# Side-chain swaps in an antibody Fv against a bacterial HTH regulator

The target is a bacterial transcriptional regulator of the helix-turn-helix (HTH) superfamily.

Target sequence: MSKIFCPLHLTMQIIGTKWKPLVLFHLLDGPLRSGILQKKIPEISIKMFTQTVRELERDGLIQRTVYPEVPPRVDYTLTPEGQSLDSILKSLDTWGRERFSS

Starting Fv, with heavy (H:) and light (L:) chains each numbered sequentially: VH: EVQLVQSGAEVKKPGESLKISCKGSGYDVNYYWIAWVRQMPGKGLEWMGMIYRYYSIIRYSPSFQGQVTISADKSITTAYLQWSSLKASDTAMYYCARVDHERGPIIDYWGQGTLVTVSS VL: DIVMTQTPLSSPVTLGQPASISCRSSQSLPLRSGINRLSWLQQRPGQPPRLLIYKASTRASGVPDRFSGSGAGTDFTLKISRVEAEDVGVYYCMQYWGLPLTFGGGTKVEIK

Backbone model:
């Protein structure tokens, strides 16, 4: 039994949820502190944000770093694989902006 | 107060190596890039690349990839721009600058510049 | 690479009169995260550049209100409402929508 496998299906299994592309998009310019990153997605709950970044880290698209200060600070950064989505994420943003801007 | 202090002017011959420095102070260097910008005599500004020292993430302009090395020391306060073999066409003013990517990657503070002269 | 083209190359201006500098990008710079990613820099003679305007229209700290920026998409403008002697220098636009960061060729403002 053979099945033609669509690579886009594999891509969507990794980034095809509501919040994952948004998190990745806001990290394109460099690392961000957890609180700043969450604020760039105002609709996201703390629980969904935590789950989203955990899954992205598990899948190797972001890296989490903890600074030992008071209170502790957590940064997220794109891995090289996460960064490779740059043009794709920007194209999605441009398309959405053009589709809804008028 | 945010300050970027660069190493002094250099006079070199073609083929010599050179490493110039940029030391940041007055802000938390962990949260910013340091960019290098070239200004050839009488010409405009050219972004060469930038480094985010905490992770040693380096991004080069395609025009400068392979022609210079951008690095930082382990103490996180000093960034470097380095040539393995200078050419006369490298004669220029070189600026370092702070990039605040949290507000978009704006270049908000500039060093005083390092004049590099490469001749005969 | 996004090419930034400035006009005019030189702008001789009588003291107290307005100046207007145009910057055009080779591709549209749409808003990214609601931000217009275009800045203006001022380089006075013998000095390093300084940030003048960011987000196309927001003045940096300490910049006088005679400086204003506007524009979107491919066309951006810096205006000086009343040119003063201290405004002499070269002005650059810079796009930060994408890498590599790129500058316009510069516009020299001088008193005639």
């Amino acid at each position: 039994m053979s099945k033609i496998f669509c690579p886009l299906h594999l891509t969507m299994q990794i980034i095809g949820t509501k919040w994952k592309p948004l998190v990745l998009f806001h990290l394109l310019d460099g690392p961000l502190r957890s609180g700043i990153l969450q604020k760039k997605i105002p609709e996201i709950s703390i629980k969904m944000f935590t789950q989203t970044v955990r899954e992205l880290e598990r899948d190797g698209l972001i890296q989490r770093t903890v600074y030992p200060e008071v209170p502790p600070r957590v940064d997220y950064t794109l891995t090289p694989e996460g960064q490779s989505l740059d043009s794709i994420l920007k194209s999605l943003d441009t398309w959405g902006r053009e589709r809804f801007s008028s | 107060e945010v300050q970027l202090v660069q190493s002094g002017a250099e006079v070199k011959k073609p083929g010599e190596s050179l490493k110039i420095s940029c030391k940041g102070s007055g802000y938390d260097v962990n949260y910013y890039w340091i960019a290098w910008v070239r200004q050839m005599p009488g010409k405009g500004l050219e972004w060469m690349g930038m480094i985010y020292r905490y992770y040693s993430i380096i991004r080069y302009s395609p025009s400068f990839q392979g022609q210079v090395t951008i690095s930082a020391d382990k103490s996180i306060t000093t960034a470097y721009l380095q040539w393995s073999s200078l050419k006369a066409s490298d004669t220029a003013m070189y600026y370092c600058a702070r990039v605040d990517h949290e507000r978009g990657p704006i270049i908000d503070y500039w060093g005083q510049g390092t004049l590099v002269t490469v001749s005969s | 690479d996004i090419v930034m083209t400035q006009t005019p190359l030189s702008s001789p201006v009588t003291l107290g009169q307005p100046a207007s500098i145009s910057c055009r990008s080779s591709q549209s710079l749409p808003l990214r995260s609601g931000i217009n990613r275009l800045s203006w820099l001022q380089q006075r003679p013998g000095q390093p550049p300084r940030l003048l305007i960011y987000k196309a229209s927001t003045r940096a700290s300490g910049v006088p209100d005679r400086f204003s920026g506007s524009g979107a998409g491919t066309d951006f403008t810096l205006k000086i409402s009343r040119v003063e002697a201290e405004d002499v220098g070269v002005y650059y636009c810079m796009q930060y929508w994408g890498l590599p960061l790129t500058f316009g060729g510069g516009t020299k403002v001088e008193i005639k």

Every structure, and every effect on binding, is a computational estimate rather than a measurement.

## Trial 1: L:Arg37Asn

Does L:Arg37Asn gain or lose affinity against the template, the best design so far? It is predicted to lose affinity, so the starting Fv remains the template.

L:Arg37, in CDR-L1, forms a salt bridge with target Asp29. Asparagine is shorter and uncharged, so it probably cannot replace that pairing, and the variant cannot be placed on the target with confidence.

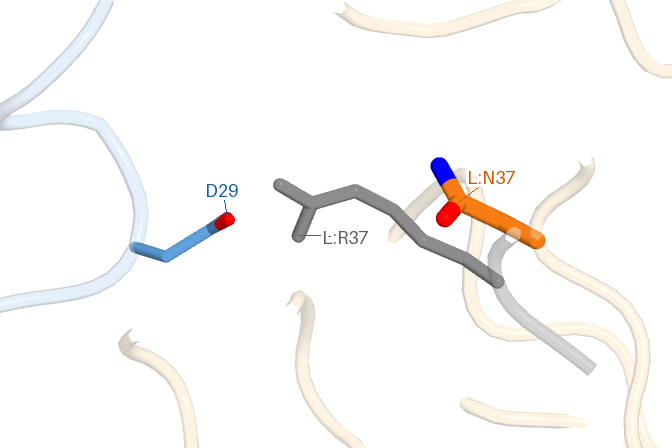
L:Arg37Asn near target Asp29, with the old side chain gray, the new one orange and the target blue. In every panel, a dashed line is a polar contact in that particular model; some don't hold up in repeat predictions, and the text doesn't count them.

## Trial 2: L:Pro30Ala

Does L:Pro30Ala help or hurt? It hurts predicted binding and is dropped.

This CDR-L1 proline only grazes target Thr94 and Arg97, and the alanine variant yields no reliable complex. Such faint contacts explain little. Proline restricts the backbone, so it may hold the loop in shape.

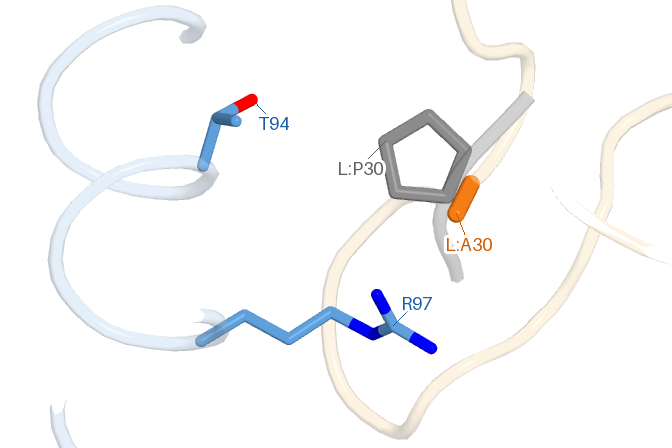
L:Pro30Ala beside target Thr94 and Arg97.

## Trial 3: H:His101Phe

Does H:His101Phe enhance binding? No, it sharply reduces modelled binding, and the template stands.

In CDR-H3, H:His101 lies against target Asp29, Gly30 and Pro31 and hydrogen-bonds to the Pro31 backbone. With phenylalanine, the binding mode is uncertain. Its larger ring has no polar atoms and is probably a poor partner for this loop's backbone.

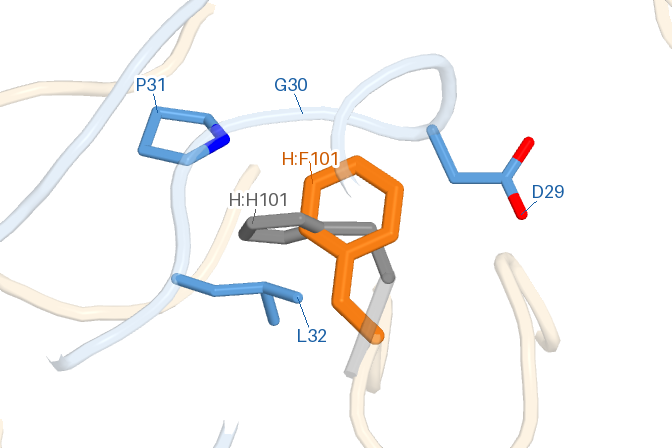
H:His101Phe with target Asp29, Gly30, Pro31 and Leu32.

## Trial 4: L:Arg32Phe

If you order L:Arg32Phe, should you expect better or worse binding? Better; predicted binding improves, and the variant becomes the template.

The CDR-L1 arginine touches target Phe25 and Lys90 and makes a salt bridge with Asp29, but its positive charge sits close to that of Lys90. Phenylalanine rests against target Phe25. Pairing aromatic rings and relieving repulsion plausibly outweigh the lost bridge.

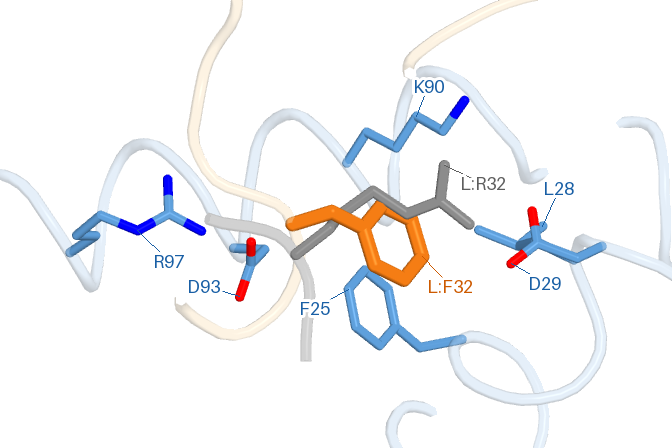
L:Arg32Phe among target Phe25, Asp29, Lys90 and their neighbours.

## Trial 5: H:Tyr55Lys/H:Pro105Arg/L:Leu31Ile

Is H:Tyr55Lys/H:Pro105Arg/L:Leu31Ile positive, negative or null for affinity? Strongly negative, by prediction, so none of the swaps is kept.

H:Tyr55 in CDR-H2 contacts target Pro31 and Thr65 and hydrogen-bonds to Tyr67. H:Pro105 in CDR-H3 sits against target Asp29. L:Leu31 in CDR-L1 meets target Arg97 through packing and a backbone hydrogen bond. No trustworthy arrangement emerges for the variant, and the blame cannot be assigned to one swap.

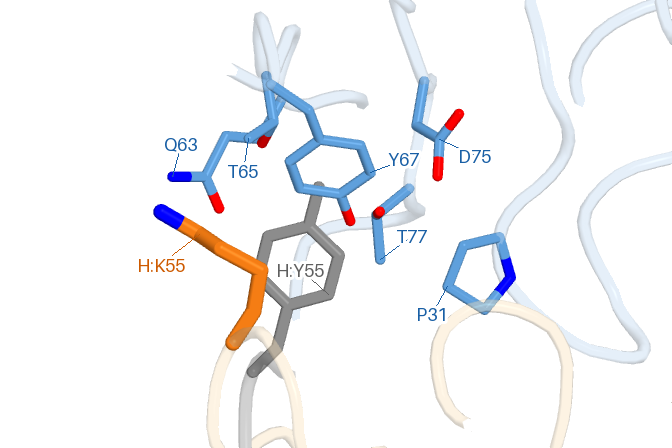
H:Tyr55Lys with target Pro31, Thr65, Tyr67 and nearby residues.

## Trial 6: H:Tyr54Glu/L:Ser33Tyr

Is H:Tyr54Glu/L:Ser33Tyr predicted to improve on the template? Yes, it is an improvement, and both swaps carry forward.

In CDR-H2, H:Tyr54 leans on target Tyr67, whereas glutamate hydrogen-bonds to it. In CDR-L1, the small L:Ser33 only skims target Phe25, His26, Asp93 and Arg97, while tyrosine reaches far enough to press against His26 and hydrogen-bond to Glu43. Either swap, or both, could supply the gain.

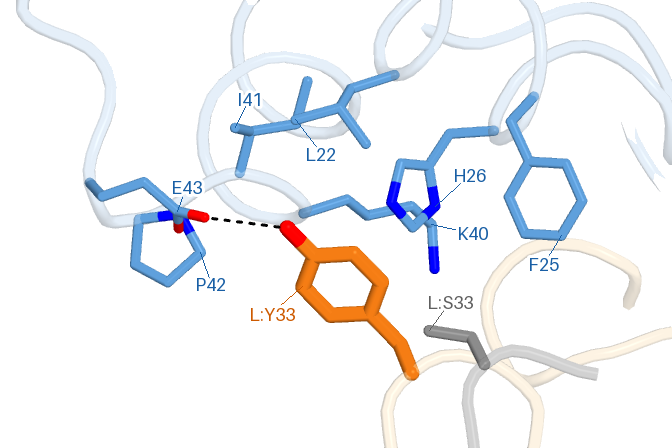
L:Ser33Tyr among target Phe25, His26, Lys40, Glu43 and their neighbours.

## Trial 7: H:Tyr52Gly/H:Tyr55Trp

Does H:Tyr52Gly/H:Tyr55Trp gain or lose affinity? It loses a great deal of computed affinity, leaving the template unchanged.

Both CDR-H2 tyrosines lie against target Pro31, and H:Tyr55 also touches target Thr65 and hydrogen-bonds to Tyr67 and Asp75. The variant finds no convincing fit. Glycine removes a ring and loosens the backbone, while tryptophan adds bulk and lacks the hydroxyl; either could be responsible.

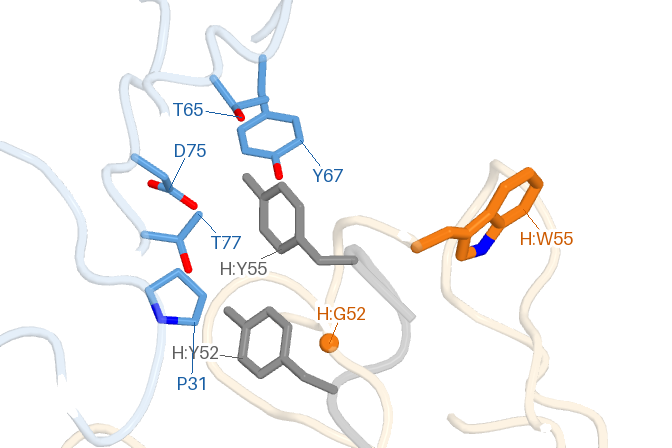
H:Tyr52Gly/H:Tyr55Trp with target Pro31, Thr65, Tyr67, Asp75 and Thr77.

## Trial 8: H:Tyr31Asp/H:Arg59Leu/H:Glu102Tyr

Does H:Tyr31Asp/H:Arg59Leu/H:Glu102Tyr help or hurt? It helps predicted binding, and all three swaps enter the template.

In CDR-H1, H:Tyr31 contacts target Arg33 and Arg73, hydrogen-bonding to the latter; aspartate forms salt bridges with both. In CDR-H2, H:Arg59 hydrogen-bonds to target Gln83, while leucine makes no lasting contact.

In CDR-H3, H:Glu102Tyr gives up a salt bridge with target Arg33 and a backbone hydrogen bond to Lys40. It keeps contact with target Leu32 and Ile36, now offering them a ring. This trial alone cannot divide the credit.

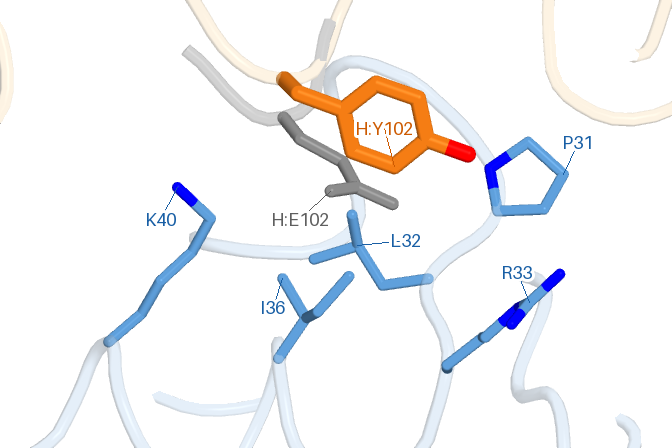
H:Glu102Tyr with target Pro31, Leu32, Arg33, Ile36 and Lys40.

## Trial 9: H:Asp31Tyr

Does H:Asp31Tyr enhance binding? No, it greatly reduces predicted binding, so aspartate stays.

Restoring tyrosine trades the salt bridges with target Arg33 and Arg73 for packing against Arg73 alone. Some CDR-L1 contacts shift too, but the simplest inference is that these positively charged arginines favor an acidic partner.

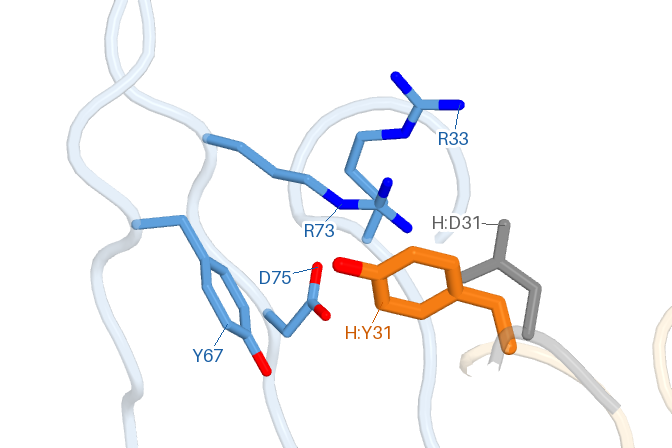
H:Asp31Tyr with target Arg33, Tyr67, Arg73 and Asp75.

## Trial 10: H:Tyr52Trp/H:Glu54Val/L:Pro30Thr

Would H:Tyr52Trp/H:Glu54Val/L:Pro30Thr bind better or worse than the template? Much worse; modelled binding drops steeply, and the swaps are discarded.

H:Trp52 still meets target Pro31, and L:Thr30 meets target Arg97 as the template's proline does. H:Val54 touches target Tyr67 but loses the hydrogen bond. These modest differences do not readily explain so large a drop, though altered loop shape may contribute.

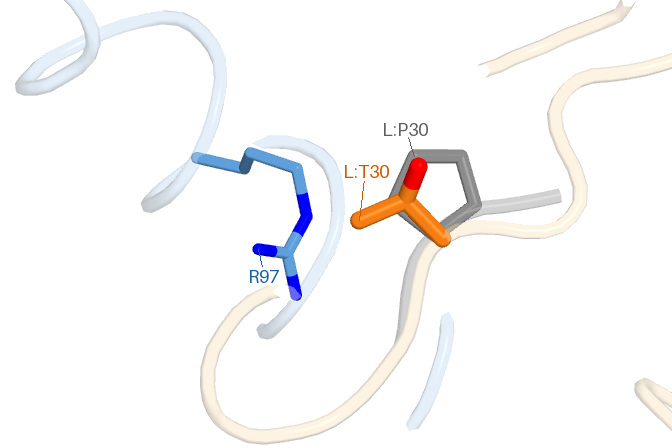
L:Pro30Thr beside target Arg97.

## Trial 11: H:Tyr102Glu

How does H:Tyr102Glu rate for affinity: positive, negative or null? The prediction is strongly negative, and tyrosine is retained.

H:Tyr102 covers target Leu32 and Ile36, and with glutamate back the complex cannot be modelled reliably. This nonpolar patch seems to prefer a ring to a charge, even though glutamate pairs with target Arg33 in earlier templates.

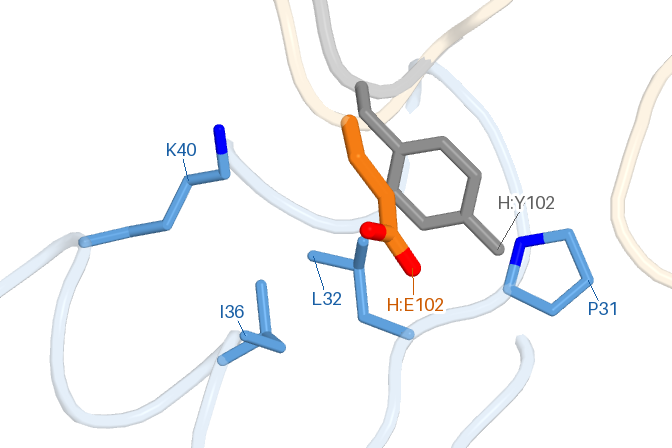
H:Tyr102Glu with target Pro31, Leu32, Ile36 and Lys40.

## Trial 12: L:Phe32Asp/L:Gly98Glu

Is L:Phe32Asp/L:Gly98Glu predicted to be an improvement? No, it is a large step backward, and the template holds.

L:Phe32 nestles against target Phe25 and His26, with a backbone hydrogen bond to Asp93. Aspartate loses these contacts and brings a negative charge near target Asp93, while L:Leu31 leaves target Phe25 and Lys90. In CDR-L3, L:Gly98 and L:Glu98 alike hardly reach target Lys90. The contacts point toward L:Asp32, although the trial does not isolate it.

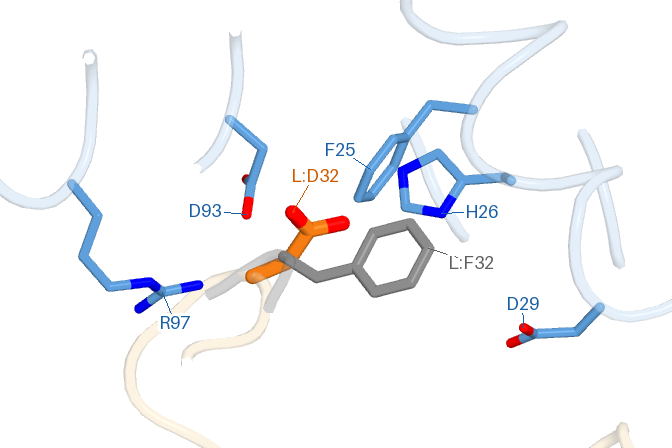
L:Phe32Asp with target Phe25, His26, Asp29, Asp93 and Arg97.

## Trial 13: H:Leu59Arg

Does H:Leu59Arg gain or lose affinity? It is expected to lose affinity, so leucine remains.

Leucine has no persistent target contact, and arginine now merely brushes target Gln83, so the local contacts do not explain the result. The effect may be indirect, since CDR-L1 contacts rearrange, with L:Leu31 moving from target Phe25 and Lys90 to Arg97.

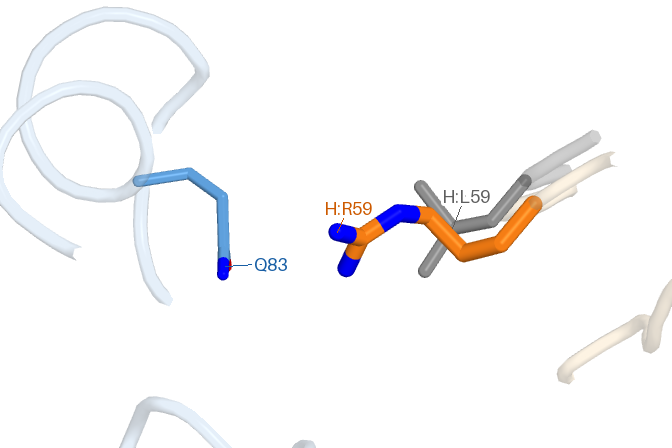
H:Leu59Arg beside target Gln83.

## Trial 14: L:Phe32Gln

Does L:Phe32Gln help or hurt? It hurts computed binding and is not adopted.

Glutamine lies against target Arg97 instead of Phe25 and His26. The heavy chain picks up some contacts, but H:Asp31 loses its bridge to target Arg33, and H:Tyr102 leaves target Ile36. Since even an uncharged polar side chain falls short, phenylalanine probably contributes through its ring as well as its lack of charge.

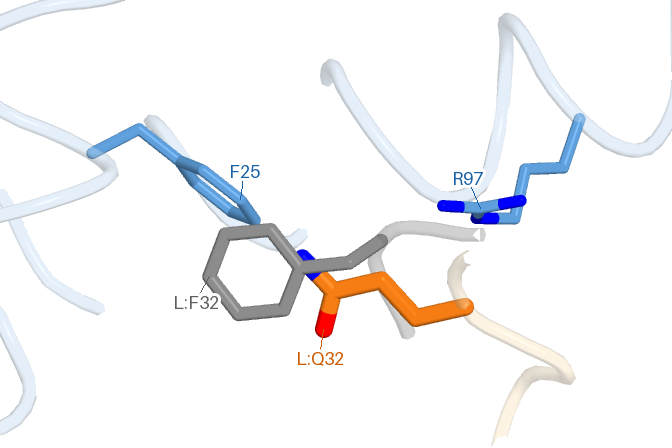
L:Phe32Gln near target Phe25 and Arg97, with the old binder overlaid on the new pose.

## Trial 15: H:His101Ser

Does H:His101Ser enhance binding? No, predicted binding falls sharply, and histidine keeps its place.

H:His101 contacts target Asp29 and Gly30 and hydrogen-bonds to the Pro31 backbone. The serine variant has no dependable placement. Serine is polar but short, and phenylalanine has a ring but no polar atoms, suggesting that this site needs both reach and hydrogen bonding.

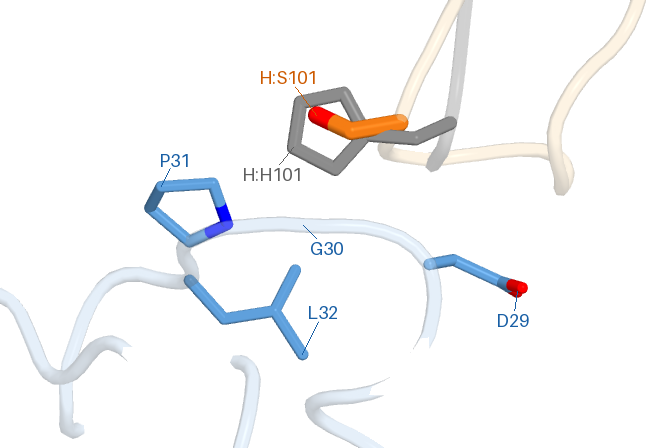
H:His101Ser with target Asp29, Gly30, Pro31 and Leu32.

## Trial 16: H:Tyr55Lys/H:Pro105Gly

If you order H:Tyr55Lys/H:Pro105Gly, should you expect better or worse binding? Far worse, according to the prediction, so neither swap is taken.

H:Tyr55 spans target Pro31, Thr65 and Thr77 and hydrogen-bonds to Tyr67 and Asp75, while H:Pro105 rests on target Asp29. How the variant would sit is unresolved. Lysine probably cannot reproduce the tyrosine's network, and glycine may slacken CDR-H3, but their effects are not separated.

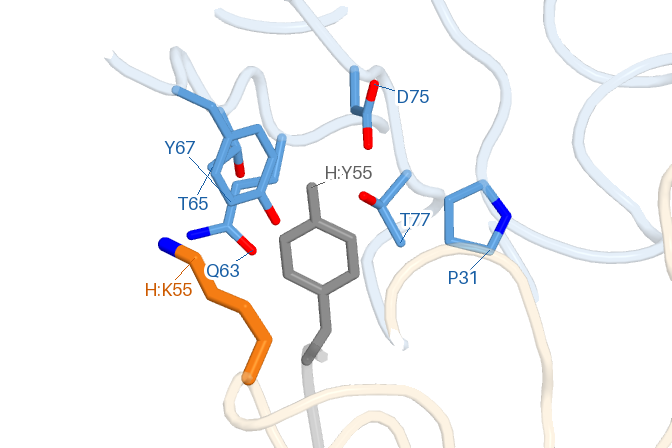
H:Tyr55Lys with target Pro31, Gln63, Thr65, Tyr67, Asp75 and Thr77.

## The resulting design

The best design is the template from trial 8, predicted to bind far better than the start, with moderate confidence in its modelled interface. It carries H:Tyr31Asp/H:Tyr54Glu/H:Arg59Leu/H:Glu102Tyr/L:Arg32Phe/L:Ser33Tyr.

Final sequence: VH: EVQLVQSGAEVKKPGESLKISCKGSGYDVNDYWIAWVRQMPGKGLEWMGMIYREYSIILYSPSFQGQVTISADKSITTAYLQWSSLKASDTAMYYCARVDHYRGPIIDYWGQGTLVTVSS VL: DIVMTQTPLSSPVTLGQPASISCRSSQSLPLFYGINRLSWLQQRPGQPPRLLIYKASTRASGVPDRFSGSGAGTDFTLKISRVEAEDVGVYYCMQYWGLPLTFGGGTKVEIK

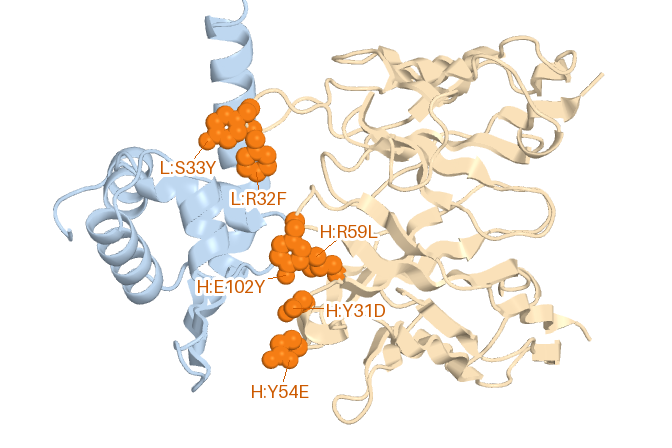
The whole final complex, with the target pale blue, the binder pale orange and side chains that differ from the start as orange spheres.

## What this target wants from a binder

The predictions favor complementary charges: an acid at H:31 for target Arg33 and Arg73, and arginine at L:37 for target Asp29. They favor aromatic rings on the nonpolar patches, with H:Tyr102 on target Leu32 and Ile36, and L:Phe32 on target Phe25.

Along the target loop from Asp29 to Pro31, they favor H:His101, which combines packing with a hydrogen bond. H:Tyr52, H:Tyr55 and H:Pro105 also line this loop, though their support comes from combined swaps, as does that for H:Glu54 and L:Tyr33. H:Trp33 and L:Trp97 make contacts but are untested. L:Pro30 and H:Leu59 are preferred for reasons the contacts leave unclear.

The predictions argue against polar or charged side chains at L:32, glutamate at H:102, phenylalanine or serine at H:101, and removing the charge at H:31 or L:37.